The binder covers a patch of a YitH acetyltransferase (GNAT) domain-containing protein from Nitrobacteraceae where helices lie beside β-strands. The helices offer a mix of charged and nonpolar side chains, and the strands add backbone groups available for hydrogen bonding.

Target sequence: MTSLARPTSSDLAIETMIGLARLATSHPIIVAGADSLLLHRDLHRRGYLRCATASGLYVRRGQYCAALIAGDRTLQAIEASIVSASRFLGATATIVVAIQSDEKGIGHKVRSRLEQLGFRIEAGVRCPSAFLLSAYRCNFASVGKAA

The starting binder is a 126-residue nanobody: QVQLVESGGGLVQAGDSLRLSCAASGRTISSFLMAWFRQAPGKEREFVAAIFARDGIAYYADSVRGRFTISKDNAKNTVNLRMNSLKSEDTAIYYCAAFEVILGGGKGLDDAKDYWGQGTQVTVSS

Structure prediction before any mutation:
Amino acid sequence: MTSLARPTSSDLAIETMIGLARLATSHPIIVAGADSLLLHRDLHRRGYLRCATASGLYVRRGQYCAALIAGDRTLQAIEASIVSASRFLGATATIVVAIQSDEKGIGHKVRSRLEQLGFRIEAGVRCPSAFLLSAYRCNFASVGKAA
Amino acid sequence: QVQLVESGGGLVQAGDSLRLSCAASGRTISSFLMAWFRQAPGKEREFVAAIFARDGIAYYADSVRGRFTISKDNAKNTVNLRMNSLKSEDTAIYYCAAFEVILGGGKGLDDAKDYWGQGTQVTVSS
């Protein structure tokens, strides 16, 4: 098994995160997690020039429409990155989390944290290197509630 | 359980076009991120293209962007890869893959699975 690489920078993983968040190159994007610098570099190379790390010097609260989080290996670290990045997101925003842990039930626990922050889960996708979980800001009440 | 069967591979000359097809059975492709990968001799398997069956948005590796087109046919439950302007470097075994998409209310987010076909050979002679 060759699971040694940091695959969030692979073409499939980053392209899937871009697609789940429906990103355009004009979108302001915050990146977080242990692989945030790799994500930043890969996004920049793809023309996403309005990308910043959550710990960057000039990152402004509420200015970002999407967050991509990758590289964290524990639930605690993933949750910390989610909380940190969410502070920079506007009222309407998407977040995509790459979960690279084998802990059973971790997807459900990450979902619970996202829901506590006002997000509604949109999708989970198992890529070869990570389970990708996307969610959008839930401040727009779903009329169906069945969703 | 999903079975994926690729077809359409063969021997072609540089500059030719070829169309690969991936037939899925067991479940509708609408539940998946469908993808093509390829593996050349002595190299690692690499991403080629993917399509979200739900909304039809497609993604491509840089090496094939502008030359290859991935598409879906919901009626036939198939995903296709149209390969134009083929080069010798495109020679590889092409694999169809399905990555399960679990929607928000879906049980077992950790249980998402991936499925792979057996591959179809594409050979591009110069």

Residues are numbered sequentially along each chain, without an antibody numbering scheme. Every structure and outcome here is a computational prediction, and none has been measured. Each trial mutates the binder and is compared with the parent, the best design so far.

How does F52Y+I102N affect the binder compared with its parent?

Result: It probably underperforms by a wide margin. In the parent, F52 in CDR2 rests against target G19 and L20, while I102 in CDR3 makes a backbone hydrogen bond with target G124. The mutant cannot be placed reliably. Both mutations add polarity, which may be costly at a close-fitting surface, but their effects cannot be separated.

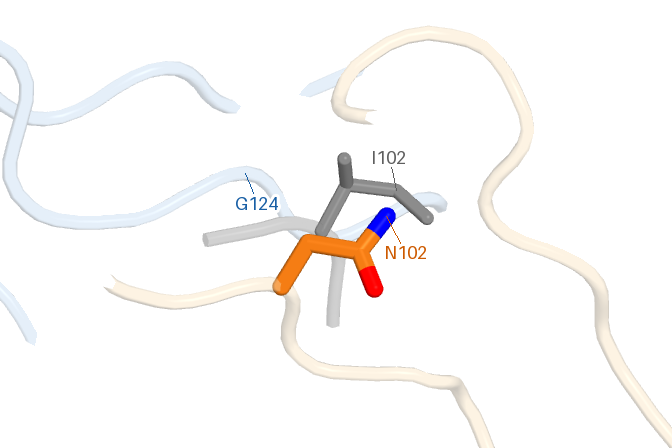
I102N beside target G124, with the old side chain in gray, the new one in orange and target residues in blue. Only one of the repeated predictions is pictured each time, with dashes for its possible hydrogen bonds; some don't hold up in repeat predictions, and the text doesn't count them.

Does A112V leave predicted binding better or worse?

Result: Worse. This CDR3 alanine touches target R126, whereas valine touches target F131 instead. Elsewhere, binder R54 gains a salt bridge with target E122 and binder L109 meets target G107, yet neither makes up the loss. Valine branches right next to the backbone and may shift the loop unfavorably.

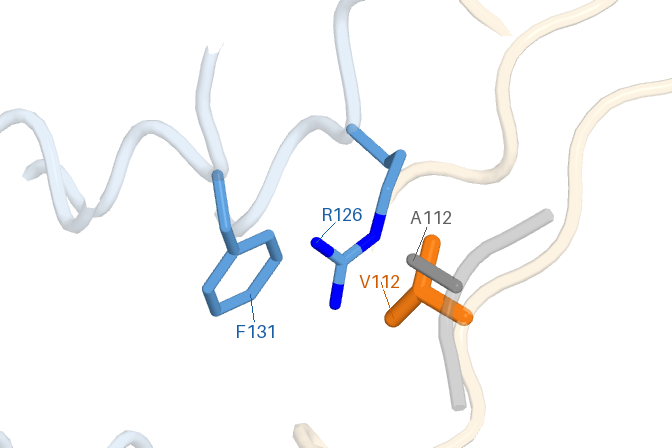
A112V with target R126 and F131.

What is the likely effect of F52H+G104R?

Result: Likely a large loss in binding. No dependable pose remains. Histidine is more polar than the phenylalanine that meets target G19 and L20, and arginine adds bulk where CDR3 glycine bonds to the backbone of target E122. Either could be responsible.

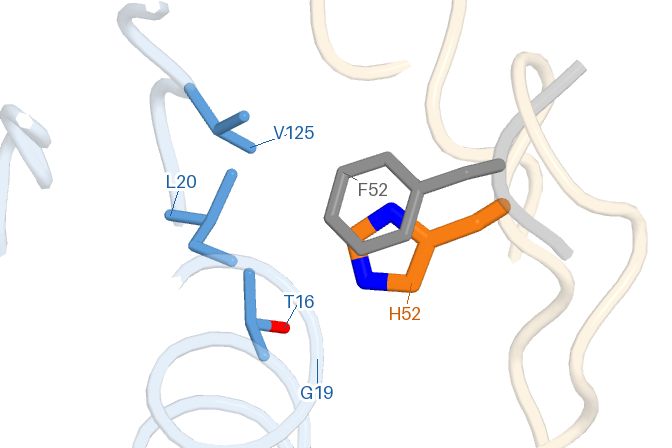
F52H with target T16, G19, L20 and V125.

Is predicted binding gained or reduced with L33K?

Result: Sharply reduced. L33 in CDR1 lies against target T16 and V125, spanning a helix and a strand. With lysine the model finds no convincing complex, plausibly because a charge is poorly accommodated in this largely nonpolar spot.

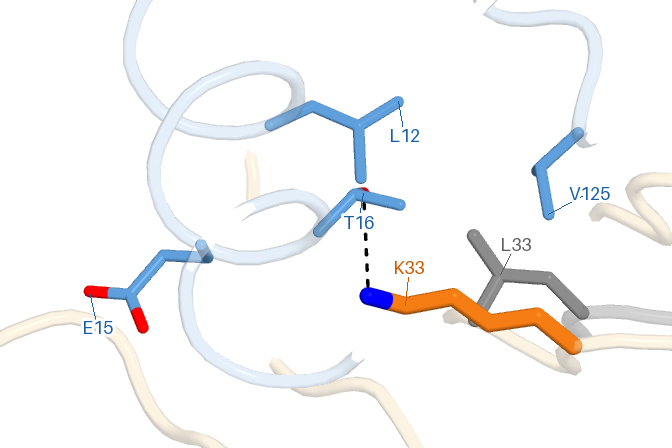
L33K with target L12, E15, T16 and V125.

Does the F99R variant retain, exceed or fall short of the parent's predicted binding?

Result: It falls far short. The ring of F99 in CDR3 contacts target L12, R126 and P128, and with arginine the pose becomes uncertain. A long, positive side chain may be unwelcome so near target R126.

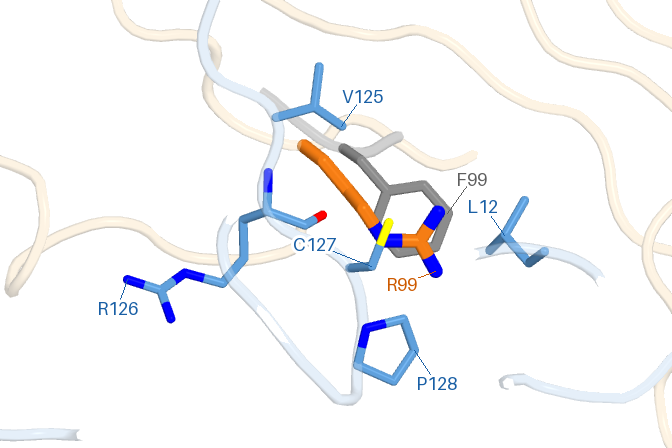
F99R with target L12, V125, R126, C127 and P128.

Does G104N+A112E disrupt association with the target?

Result: Yes, association is predicted to suffer. The parent's G104 bonds to the backbone of target E122 and its A112 touches target R126. Glutamate might seem a natural partner for that arginine, but the mutant has no trustworthy pose to show such a pairing. Enlarging either small residue could disturb CDR3.

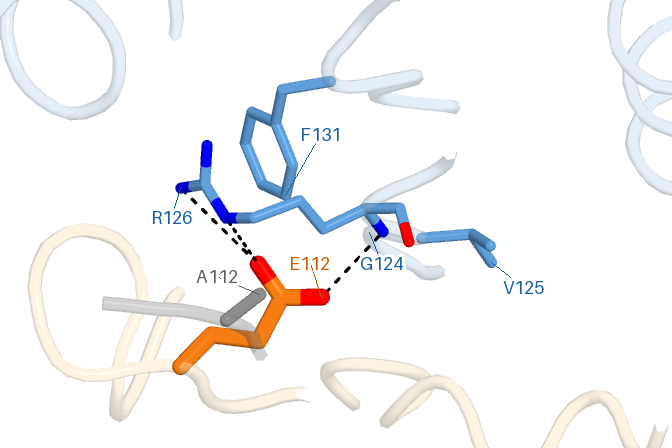
A112E with target G124, V125, R126 and F131.

How does F99V compare with the parent?

Result: It probably does much worse. Valine keeps the position nonpolar but lacks the reach of the ring that touches target L12, R126 and P128, and the binder has no reliable placement. Hydrophobicity alone appears insufficient here.

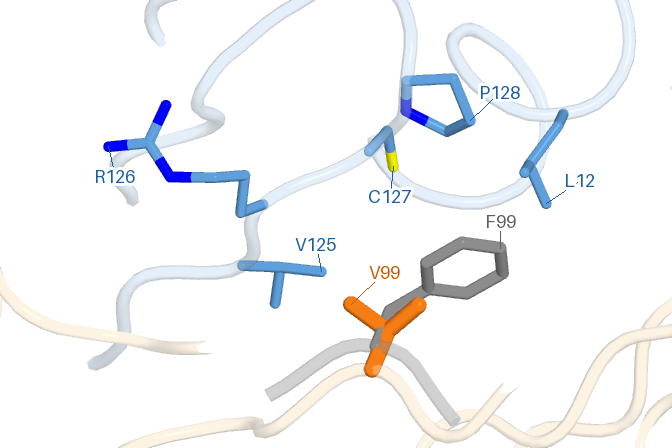
F99V with target L12, V125, R126, C127 and P128.

Is predicted binding better or worse with A112L?

Result: Neither; it looks about equal. Leucine keeps alanine's contact with target R126 and adds target V125 and F131. Since this larger residue is tolerated, valine's problem is probably shape rather than size. The extra contacts bring no clear benefit, so alanine stays.

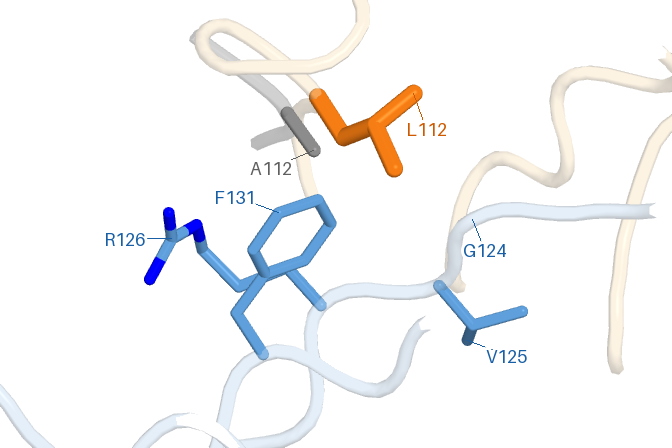
A112L with target G124, V125, R126 and F131.

What is G105H likely to do?

Result: Likely no real change in binding. The binder's G105, in CDR3, only grazes target R111, and histidine finds no lasting partner. The salt bridge from binder R65 to target E15 also disappears without evident cost. The starting design remains the parent.

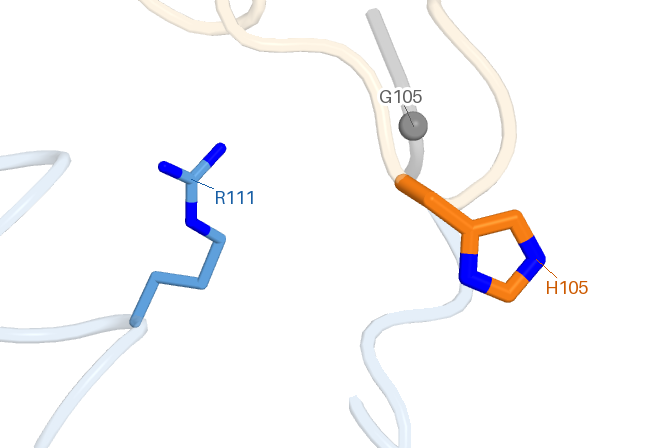
Binder G105H with target R111.

Does D55N gain or lose predicted binding?

Result: It gains. This is surprising, because D55 in CDR2 forms a salt bridge with target R22, while asparagine makes no persistent contact. In the framework, binder F37 picks up target P128 and binder F47 loses target D11. The binder may settle a little differently once the charge is gone, though the contacts do not clearly explain the gain. D55N is carried forward.

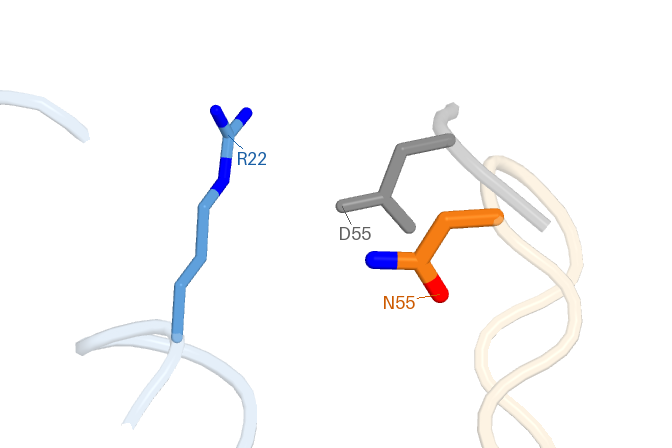
D55N with target R22.

Does F99T retain, exceed or fall short of this parent's predicted binding?

Result: It falls well short. F99 now rests on target R126 and P128, and threonine leaves the complex without a credible pose. Like valine, it is short and branched next to the backbone, a shape that may suit this position poorly.

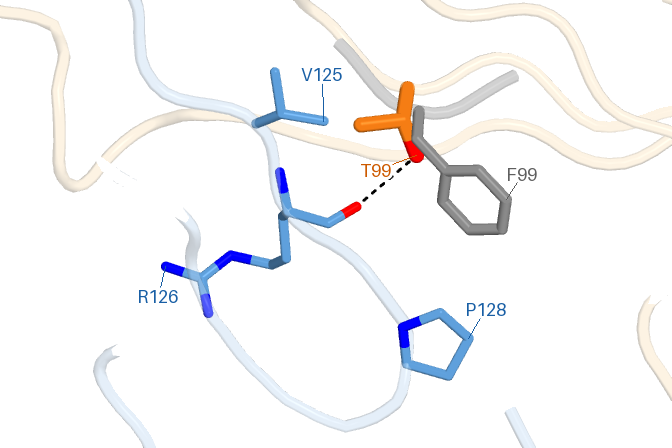
F99T with target V125, R126 and P128.

Does Y59H+F99N disrupt the association?

Result: No, association is predicted to improve. In CDR2, tyrosine touches target E15 and T16, while histidine keeps only E15. N99 merely brushes target R126, C127 and P128. However, binder E100 gains a backbone hydrogen bond with target R126, binder D114 comes against that same arginine, and binder F47 regains target D11.

Asparagine may let CDR3 lie closer along the strand in a way that arginine, valine and threonine do not. Neither mutation is tested alone, so the credit belongs to the pair, and both join D55N in the parent.

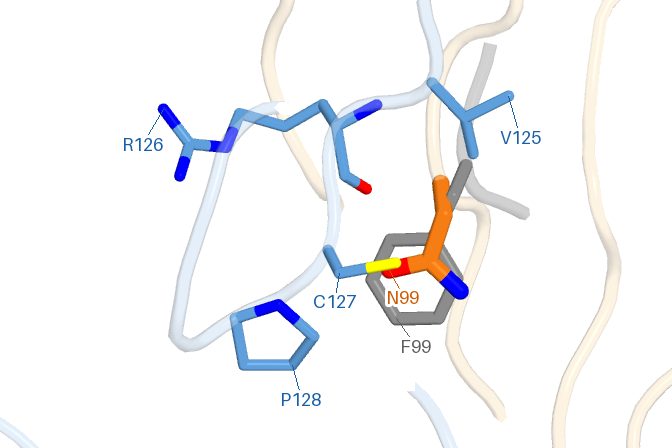
F99N with target V125, R126, C127 and P128.

How does D110N measure up to the parent?

Result: It probably underperforms. D110 in CDR3 sits against target G105 and H108 and hydrogen-bonds to the backbone of target G107 and H108. Asparagine keeps most of this, but its bond to H108 is no longer to the backbone, and binder L109 loses target R111. These target residues lie at the start of a helix, where exposed backbone NH groups tend to favor a negative charge, which may explain aspartate's advantage.

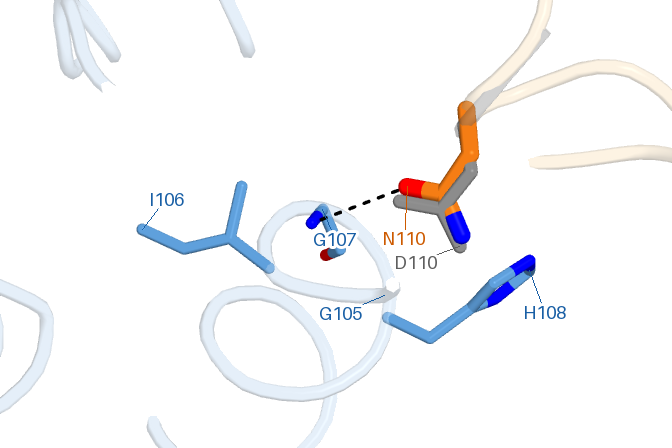
D110N with target G105, I106, G107 and H108.

Does A50L+D114G make predicted binding better or worse?

Result: Much worse. A50 in CDR2 hardly reaches target L12, whereas leucine presses against target L12, E15 and T16. Binder F47 and H59 also gain target E15 and I18, respectively. Meanwhile, glycine at 114 in CDR3 keeps only a faint contact with target R126, and binder L109 loses target R111. Crowding at the helix or a looser CDR3 could each outweigh the added contacts.

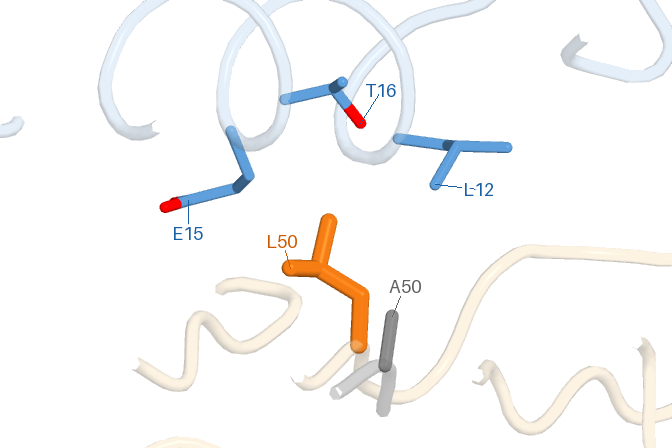
A50L with target L12, E15 and T16.

What effect is expected from D114P?

Result: Likely a large loss in binding. Aspartate lies against target R126, but with proline no pose is well supported. Proline restricts the backbone and removes its NH group, which may distort the base of CDR3.

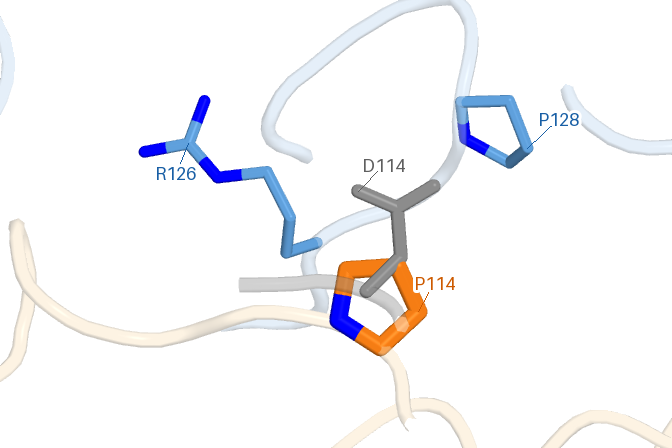
D114P with target R126 and P128.

Is predicted binding gained or reduced with H59L+G105K?

Result: Reduced. Leucine keeps histidine's contact with target E15 and adds target T16, but its side chain cannot hydrogen-bond to the glutamate. In this parent, binder G105 makes a backbone hydrogen bond to target R111, whereas lysine only skims that arginine and brings a like charge near it. Either change could account for the decline.

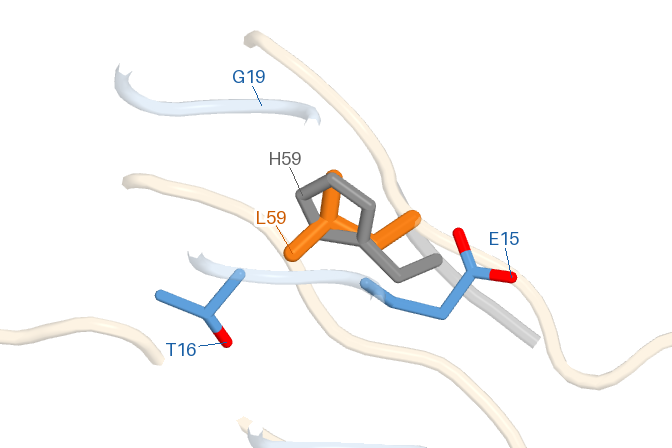
H59L with target E15, T16 and G19.

Does A50P+L109I retain, exceed or fall short of the parent's predicted binding?

Result: It falls far short, and the binder's position becomes unclear. A50 has only a marginal contact with target L12, but proline could strain the binder's own backbone. L109 in CDR3 fits against target R111 and F131, where isoleucine's different branching may fit less well. The trial cannot tell these causes apart.

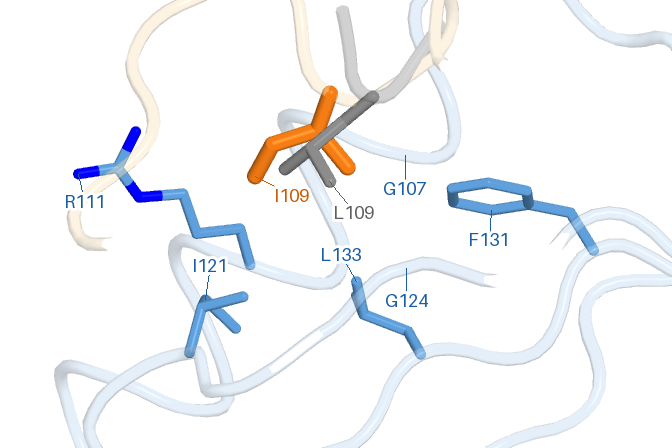
L109I with target G107, R111, I121, G124, F131 and L133.

Does D114T disrupt association with the target?

Result: No, it is predicted to promote association. Aspartate's firm contact with target R126 gives way to light contacts with target R126, C127 and P128. A small, neutral side chain may sit more comfortably here while avoiding proline's constraint, although these weak contacts explain little of the gain. D114T is kept.

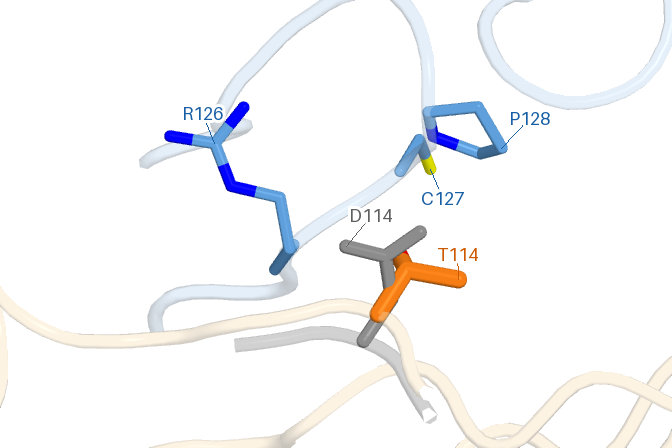
D114T with target R126, C127 and P128.

The best design overall is D55N+Y59H+F99N+D114T, which has a confidently modelled interface and is predicted to bind far better than the starting nanobody.

Final sequence: QVQLVESGGGLVQAGDSLRLSCAASGRTISSFLMAWFRQAPGKEREFVAAIFARNGIAHYADSVRGRFTISKDNAKNTVNLRMNSLKSEDTAIYYCAANEVILGGGKGLDDAKTYWGQGTQVTVSS

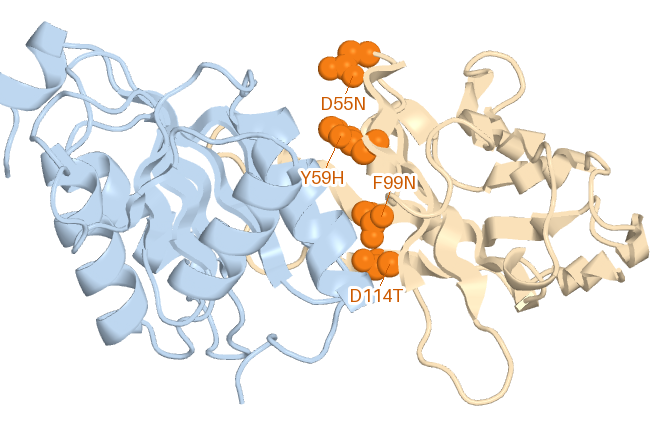
The whole final complex, with the target in pale blue, the binder in pale orange and the side chains that differ from the start as orange spheres.

For this target, the predictions favor a CDR3 that follows the strand through backbone hydrogen bonds, from binder E100, I102 and G104 to target R126, G124 and E122, respectively. Binder L109 lies against target H108, R111 and F131, and position 110 does better with aspartate than asparagine at the start of the neighboring helix. Position 112 accepts alanine or leucine, and threonine is the best residue tried at 114.

Nonpolar side chains cover the adjoining surface. Binder L33 and F52 meet target T16 and V125, while framework F37, F47 and W116 between them cover target L12 and P128. Binder D62 and R65 form salt bridges with target R45 and E15. Histidine at binder 59, which hydrogen-bonds to target E15 in the final model, is favored together with asparagine at 99. Binder 55 does better as neutral asparagine, even without its salt bridge.

The predictions argue against lysine at binder 33, arginine, valine or threonine at 99, valine at 112 and proline at 114. Changes at 50, 52, 102, 104 and 109 also fare poorly, though they are tested only in pairs. Extra contacts and salt bridges are an unreliable guide here, and the favored designs appear to be those that let CDR3 sit well along the target's strand.